# A minibinder for a bacterial ACT domain-containing protein

An arginine stands out on one of the target's strands, offering a long, positively charged side chain at a site rich in small and hydrophobic residues. The target is a bacterial ACT domain-containing protein, and its designed partner is a 70-residue minibinder. Every structure and outcome here is computed; none comes from measurement.

Target sequence: MALKVSKVDLWMATIDDRAGGAADKLEPLAKAGANFEFVFTRRTPEQPGKGVVFAAPVRGAKVVRAAQEAGFTKTADLHSLKVEGADKPGVTAKTARTLADAGISFRALSASAVGSKFVSYVALDSAEDAAKAEGLLRKL

Starting binder: SRLRLIAIDMNFDEAARALKEGKPVSGRIIYADDSGERIVANAVPDSDDSIVARATNSDGESARTTYVFS

Predicted complex (target, then binder):
Amino acid sequence: MALKVSKVDLWMATIDDRAGGAADKLEPLAKAGANFEFVFTRRTPEQPGKGVVFAAPVRGAKVVRAAQEAGFTKTADLHSLKVEGADKPGVTAKTARTLADAGISFRALSASAVGSKFVSYVALDSAEDAAKAEGLLRKL
Amino acid sequence: SRLRLIAIDMNFDEAARALKEGKPVSGRIIYADDSGERIVANAVPDSDDSIVARATNSDGESARTTYVFS
């Protein structure tokens, strides 16, 4: 069981906390050719009625320009890992359990299956947690 | 599969709370394929701490996305 683990930058933007708010914010990036693999949202209690959308990957000159024009910036506060491997029963649960057993909290964890391939993203609070998680997940 | 995630319409904090309370989850994941077909998939509970959305396009290609809440 060999998982490929890599660091991926998260991009973020403020959204309206309403139906369609995140989708509206992402649309310019999608039109510019973005192929998202990881998207999640959070409320911002200090700004009622607002939230934040996080997205990855944001790559390529056209997509990066669209992201910047739409108000996206790379976040320094969250660290994302991309985890890839064969889609076998229990791989998502094993990924989450590995982090939990090591005492590593995550802000978000997604897992997608495409054919026989598994792709997961995990958003972590620190570079230290990300480095520790990266080492543990590669050993699975 | 050629299906790719292009947008999410979901409040993740509300989704996590709905799971904890055993209530229906409200949220959608939007996929697209290379032909430009868009498929809107509703998120549903998968476990006490996860949700899942599944999409199939007209060609029979499918995608599955799971979110786990800590």

The binder's first strand lies along target Phe36 and Val39, and its sixth pairs with the target strand running from Leu109 to Ala113. Its first helix meets target Phe40, Thr41 and that arginine, Arg43. All substitutions are in the binder, and each candidate is compared with the current lead, initially the starting design.

## Isoleucine in place of Leu5, alanine in place of Ile8, leucine in place of Ala63

This candidate is predicted to weaken binding and is set aside. Ile5 keeps leucine's contact with target Val39 but loses Phe36. Ala8 still reaches Val39, and Leu63 gains target Val114. The lost aromatic contact may be the cost, though the substitutions cannot be separated.

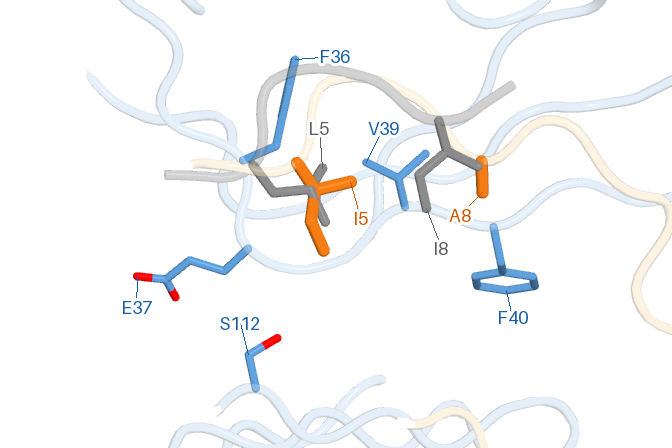
Ala8 and Ile5 near target Phe36, Val39 and Phe40, with old side chains gray, new ones orange and target residues blue. In every panel, a dashed line is a polar contact in that particular model; the text goes by what most predictions agree on, which may be fewer bonds.

## Glutamate in place of Arg2

Binding is predicted to improve, making this the current lead. Arg2 has no stable partner, whereas glutamate rests against target Val114 and forms a salt bridge with Lys117. Binder Ser62 also gains backbone pairing with target Gly115. Removing a positive charge near that lysine plausibly helps.

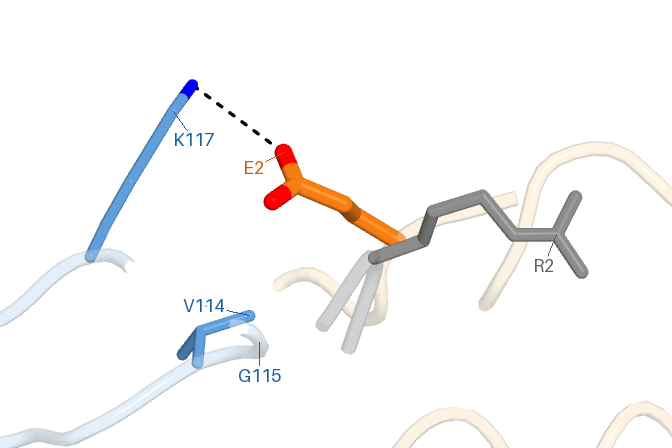
Glutamate in place of Arg2, with target Val114, Gly115 and Lys117.

## Glutamate in place of Asp13, leucine in place of Ile30, glycine in place of Ala63

The combination scores far below the current lead. Glu13 touches target Arg43 but lacks aspartate's hydrogen bond to its backbone, and Ser62 loses its pairing with target Gly115. Positions 30 and 63 make little contact either way, although flexible glycine might loosen the sixth strand.

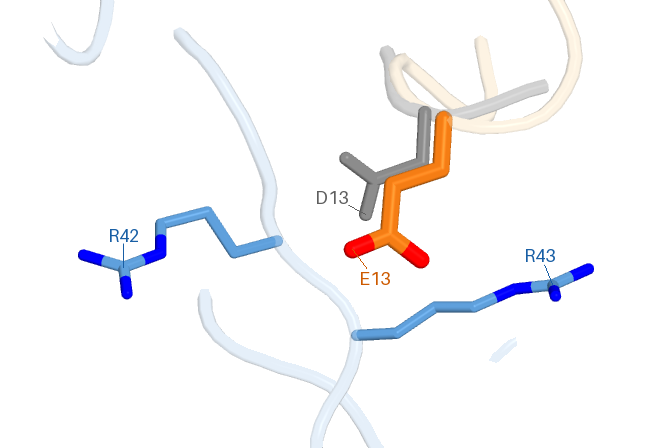
Glutamate in place of Asp13, beside target Arg42 and Arg43.

## Alanine in place of Leu5, proline in place of Phe12

These substitutions are predicted to be severely damaging. Ala5 only grazes the target, giving up leucine's packing against Phe36 and Val39 and its backbone pairing with Phe36. Pro12 loses target Phe40 and, having no amide hydrogen, cannot donate a backbone hydrogen bond to Thr41. Either loss could contribute.

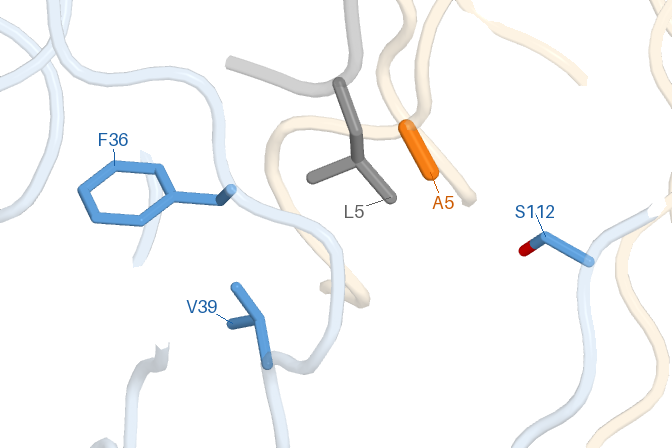
Alanine in place of Leu5, with target Phe36, Val39 and Ser112.

## Tyrosine in place of Phe12, glutamate in place of Asp13, aspartate in place of Glu14

This candidate is predicted to strengthen binding and becomes the current lead. Tyr12 keeps the contact with target Phe40, adds Ala108 and hydrogen-bonds to the Leu109 backbone. Glu13 largely withdraws from target Arg43, while Asp14 preserves the salt bridge to it. The hydroxyl is a plausible source of the gain, but this comparison does not isolate it.

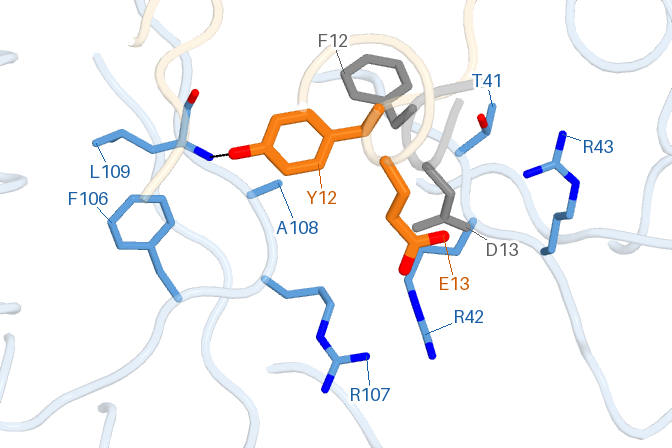
Tyr12 and Glu13 with target Thr41, Arg43, Ala108 and Leu109.

## Serine in place of Ala7, alanine in place of Ile8

The pair is predicted to be advantageous and is carried forward, even though both positions lose contacts. Ser7 retains only target Leu26, and Ala8 only Val39. Nearby, however, binder Asp9 gains a hydrogen bond to the target's Ala23 backbone, and Met10 pairs with target Thr41. Less bulk at position 8 may let this segment settle better, although Ala8 also appears in the lower-scoring first candidate.

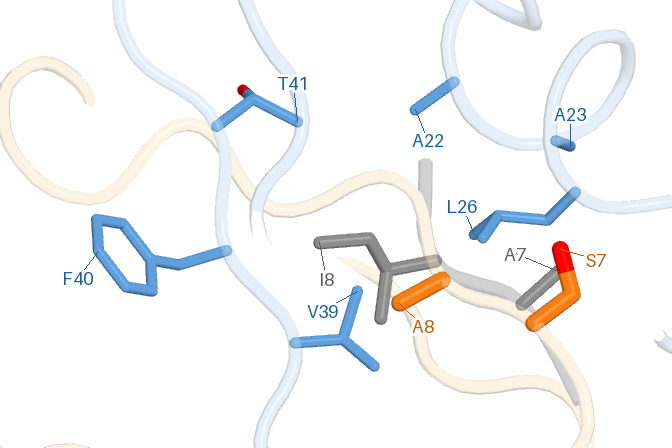
Ser7 and Ala8 with target Ala23, Leu26, Val39 and Thr41.

## Glutamine in place of Glu2

Predicted binding is essentially unchanged, so glutamate stays. In the current lead, Glu2 touches target Val114 without the earlier salt bridge, and glutamine merely brushes that valine. A negative charge thus seems dispensable, and the earlier gain may owe more to removing arginine.

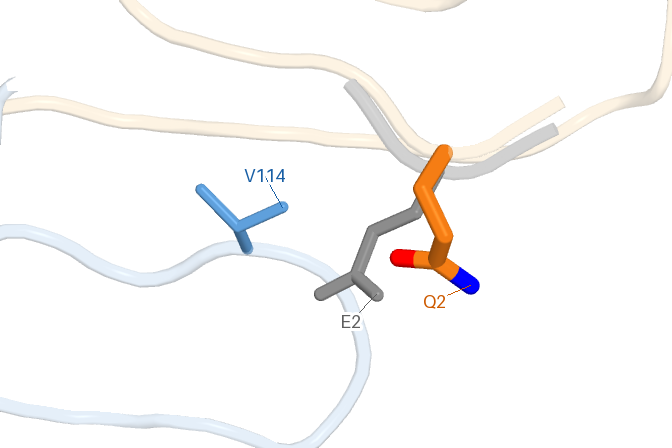
Glutamine in place of Glu2, beside target Val114.

## Asparagine in place of Asp9

Asparagine is predicted to be tolerated, with no gain to justify keeping it. Aspartate hydrogen-bonds to the backbone of target Gly20, Ala22 and Ala23 at the start of a helix, a favorable setting for a carboxylate. Asparagine finds the Ala19 backbone instead, which apparently compensates.

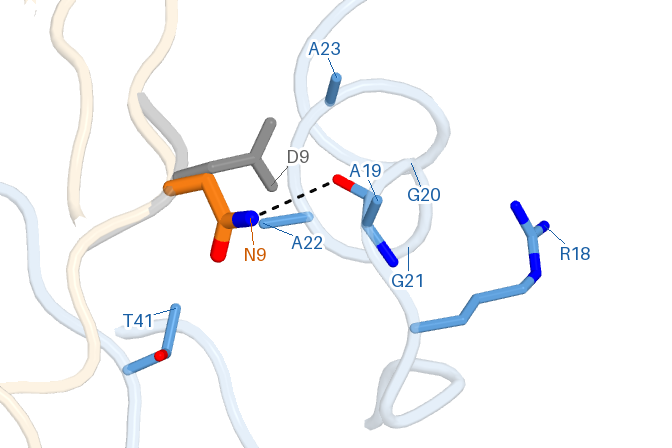
Asparagine in place of Asp9, near target Ala19, Gly20, Ala22 and Ala23.

## Phenylalanine in place of Tyr12, glutamate in place of Asp14, phenylalanine in place of Tyr67

Together these are predicted to impair binding greatly. Without hydroxyls, position 12 loses its hydrogen bond to the target's Leu109 backbone, and position 67 its bond to the Val39 backbone. Both rings still touch the target and Glu14 maintains the salt bridge to target Arg43, so suspicion falls on the missing hydroxyls.

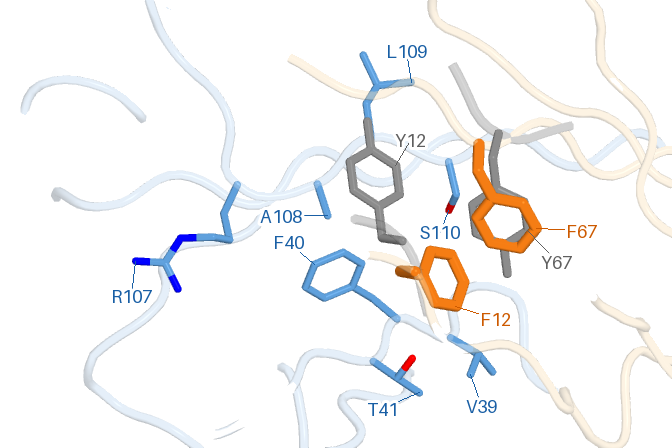
Phenylalanines in place of Tyr12 and Tyr67, with target Val39, Phe40, Leu109 and Ser110.

## Valine in place of Leu5, histidine in place of Thr66

This candidate scores well below the current lead, by a large margin that the local contacts do not explain. Val5 still meets target Phe36, and His66 keeps the backbone pairing with target Ala111. Losses appear elsewhere, including the salt bridge from binder Arg38 to target Glu27, perhaps reflecting a shifted fit.

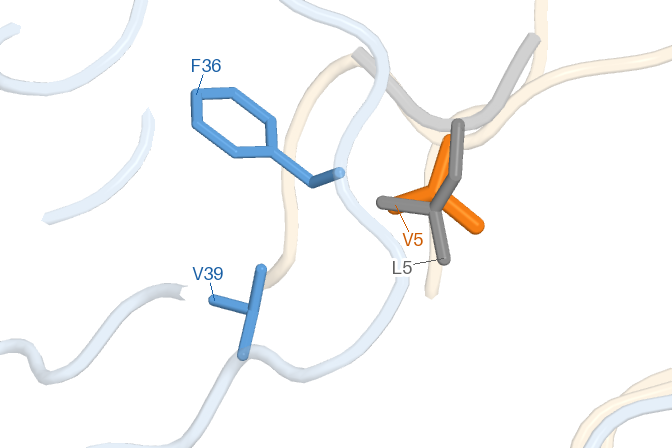
Valine in place of Leu5, with target Phe36 and Val39.

## Glutamate in place of Asp9, threonine in place of Ser62

The pair scores about level with the current lead, which stands. Glu9 still hydrogen-bonds to the backbone of target Ala22 and Ala23, so the longer carboxylate appears to fit. Thr62 preserves the pairing with target Gly115, which involves only backbone atoms.

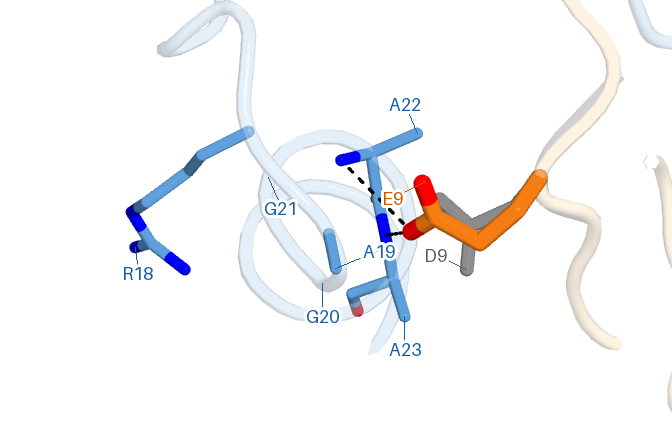
Glutamate in place of Asp9, near target Gly20, Ala22 and Ala23.

## Phenylalanine in place of Tyr12

On its own, this substitution is predicted to weaken binding sharply. The ring still lies against target Phe40, but loses Arg107, Ala108 and the hydrogen bond to the Leu109 backbone. Binder Met10 and residue 12 also lose their backbone pairing with target Thr41. Since only the hydroxyl is removed, it probably anchors the ring and helps position the neighboring backbone.

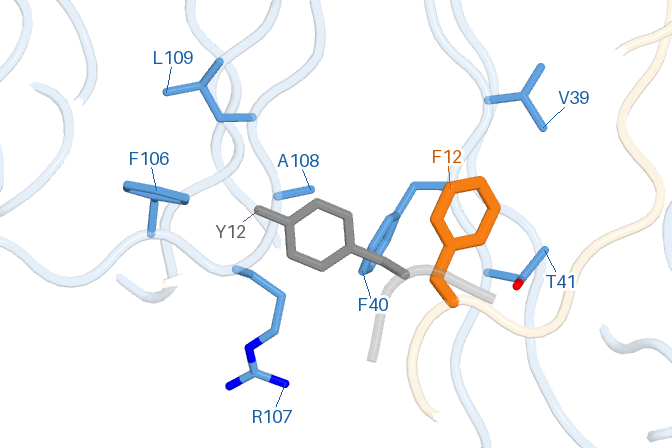
Phenylalanine in place of Tyr12, with target Phe40, Thr41, Arg107, Ala108 and Leu109.

## Isoleucine in place of Asp9, tryptophan in place of Thr65, threonine in place of Tyr67

Here the substitutions are predicted to impair binding. Trp65 greatly extends threonine's faint contact, spreading over target Glu37, Phe38, Ser110 and Ser112. But Ile9 cannot reproduce aspartate's hydrogen bonds, and Thr67 loses the bond to the target's Val39 backbone. The added packing apparently fails to offset these losses.

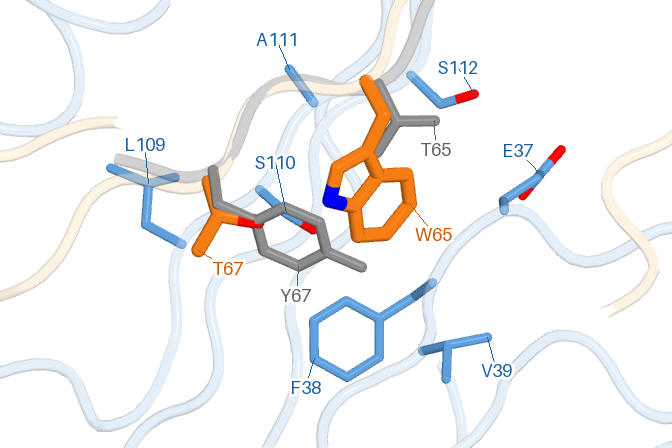
Trp65 and Thr67 with target Glu37, Phe38, Val39, Ser110 and Ser112.

## Glutamine in place of Arg4, valine in place of Glu13, tryptophan in place of Tyr67

The candidate scores far below the current lead. Gln4 stays against target Asn35 but loses arginine's hydrogen bond to the Ala34 backbone. Val13 remains peripheral, and Trp67 retains tyrosine's contacts with target Val39 and Ser110. Binder Val68 slips off target Thr92, yet these modest changes hardly account for the drop.

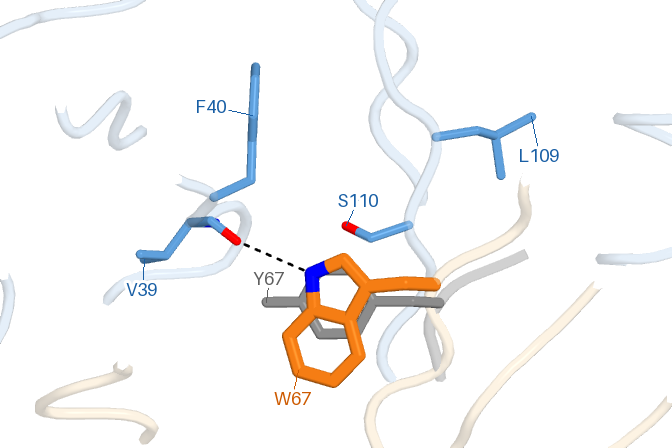
Tryptophan in place of Tyr67, with target Val39 and Ser110.

## Glutamate in place of Arg4, glutamate in place of Ser7, glutamine in place of Asn11

This set is predicted to be damaging. Glu7 trades serine's contact with target Leu26 for a position near Glu27, where repulsion is likely, and binder Arg38 loses its salt bridge to that glutamate. Glu4 also forfeits the hydrogen bond to target Ala34, while residue 11 exchanges its backbone bond to target Thr41 for contact with Arg43.

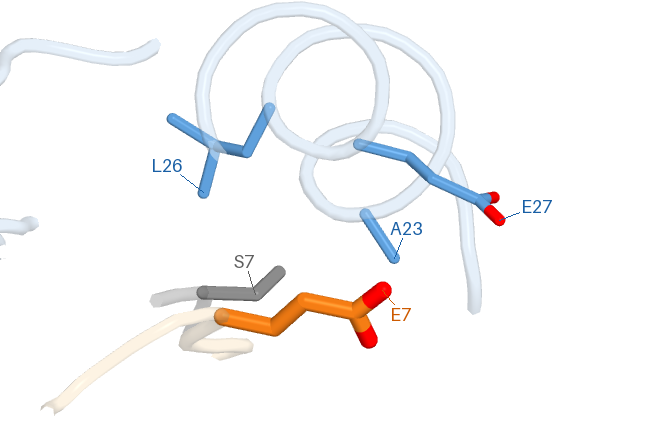
Glutamate in place of Ser7, near target Leu26 and Glu27.

## Arginine in place of Leu5, lysine in place of Arg64

Binding is predicted to weaken greatly. Arg5 keeps target Phe36 and adds hydrogen bonds to Ser112 and the Glu37 backbone, but may pay for bringing charge into leucine's hydrophobic position. Lys64 retains the backbone pairing with target Ala113 and loses the salt bridge to Asp87. Either substitution could be responsible.

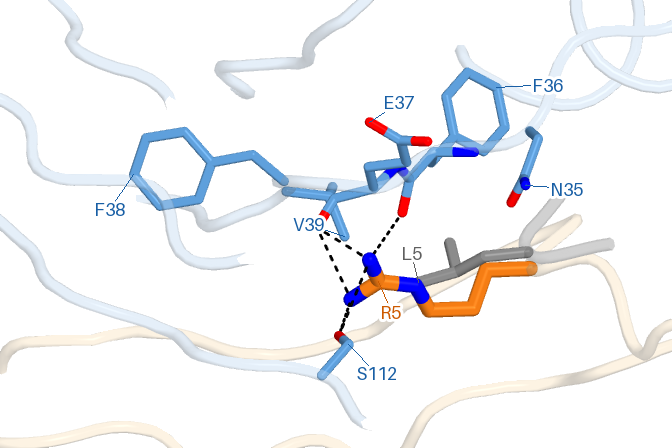
Arginine in place of Leu5, with target Phe36, Glu37 and Ser112.

## Serine in place of Leu5, glutamate in place of Arg38

This pair is predicted to be strongly damaging. Ser5 stays paired with target Phe36 but offers less hydrophobic surface than leucine. Reversing the charge at position 38 removes the salt bridge to target Glu27 and leaves no lasting contact. Both probably matter, though neither is tested alone.

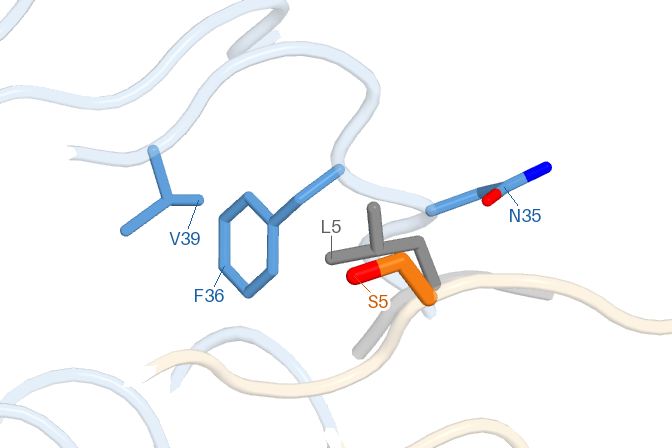
Serine in place of Leu5, with target Asn35, Phe36 and Val39.

## The final design

The best design overall is the sixth candidate, which differs from the start by Glu2, Ser7, Ala8, Tyr12, Glu13 and Asp14. It scores far above the starting binder, and its interface is predicted with confidence.

Final binder: SELRLISADMNYEDAARALKEGKPVSGRIIYADDSGERIVANAVPDSDDSIVARATNSDGESARTTYVFS

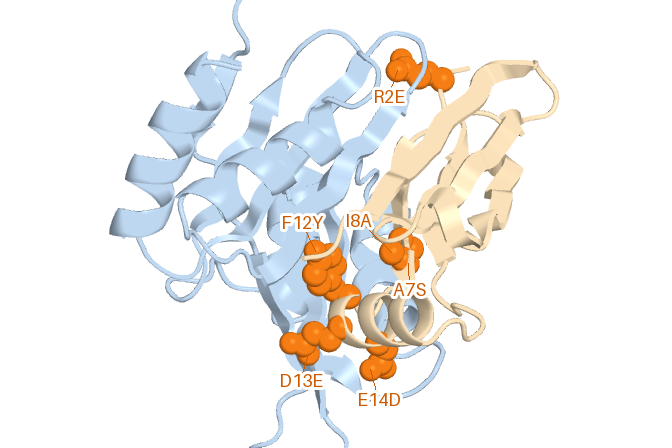
The final complex, with the target pale blue, the binder pale orange and side chains that differ from the start as orange spheres.

## What this target wants from a binder

The predictions favor backbone pairing on both sides of the site: binder residues 5, 10 and 12 with target Phe36 and Thr41, and residues 62, 64, 66 and 68 with the stretch from Leu109 to Gly115. The clearest side-chain preference is tyrosine at binder position 12, with its ring against target Phe40 and its hydroxyl at the Leu109 backbone.

Binder position 9 accepts aspartate, glutamate or asparagine, all able to hydrogen-bond to the target backbone. Position 2 does better with glutamate than arginine, and glutamine serves about equally well. Small residues at 7 and 8 are favored as a pair.

The predictions also favor keeping binder Leu5, Arg4 and Tyr67, although their replacements are tested only in combination. Less firmly than for Tyr12, they support salt bridges from binder Asp14, Arg38 and Arg64 to target Arg43, Glu27 and Asp87, respectively. They discourage removing the Tyr12 hydroxyl, placing acidic side chains near target Glu27, and trading established hydrogen bonds for bulk.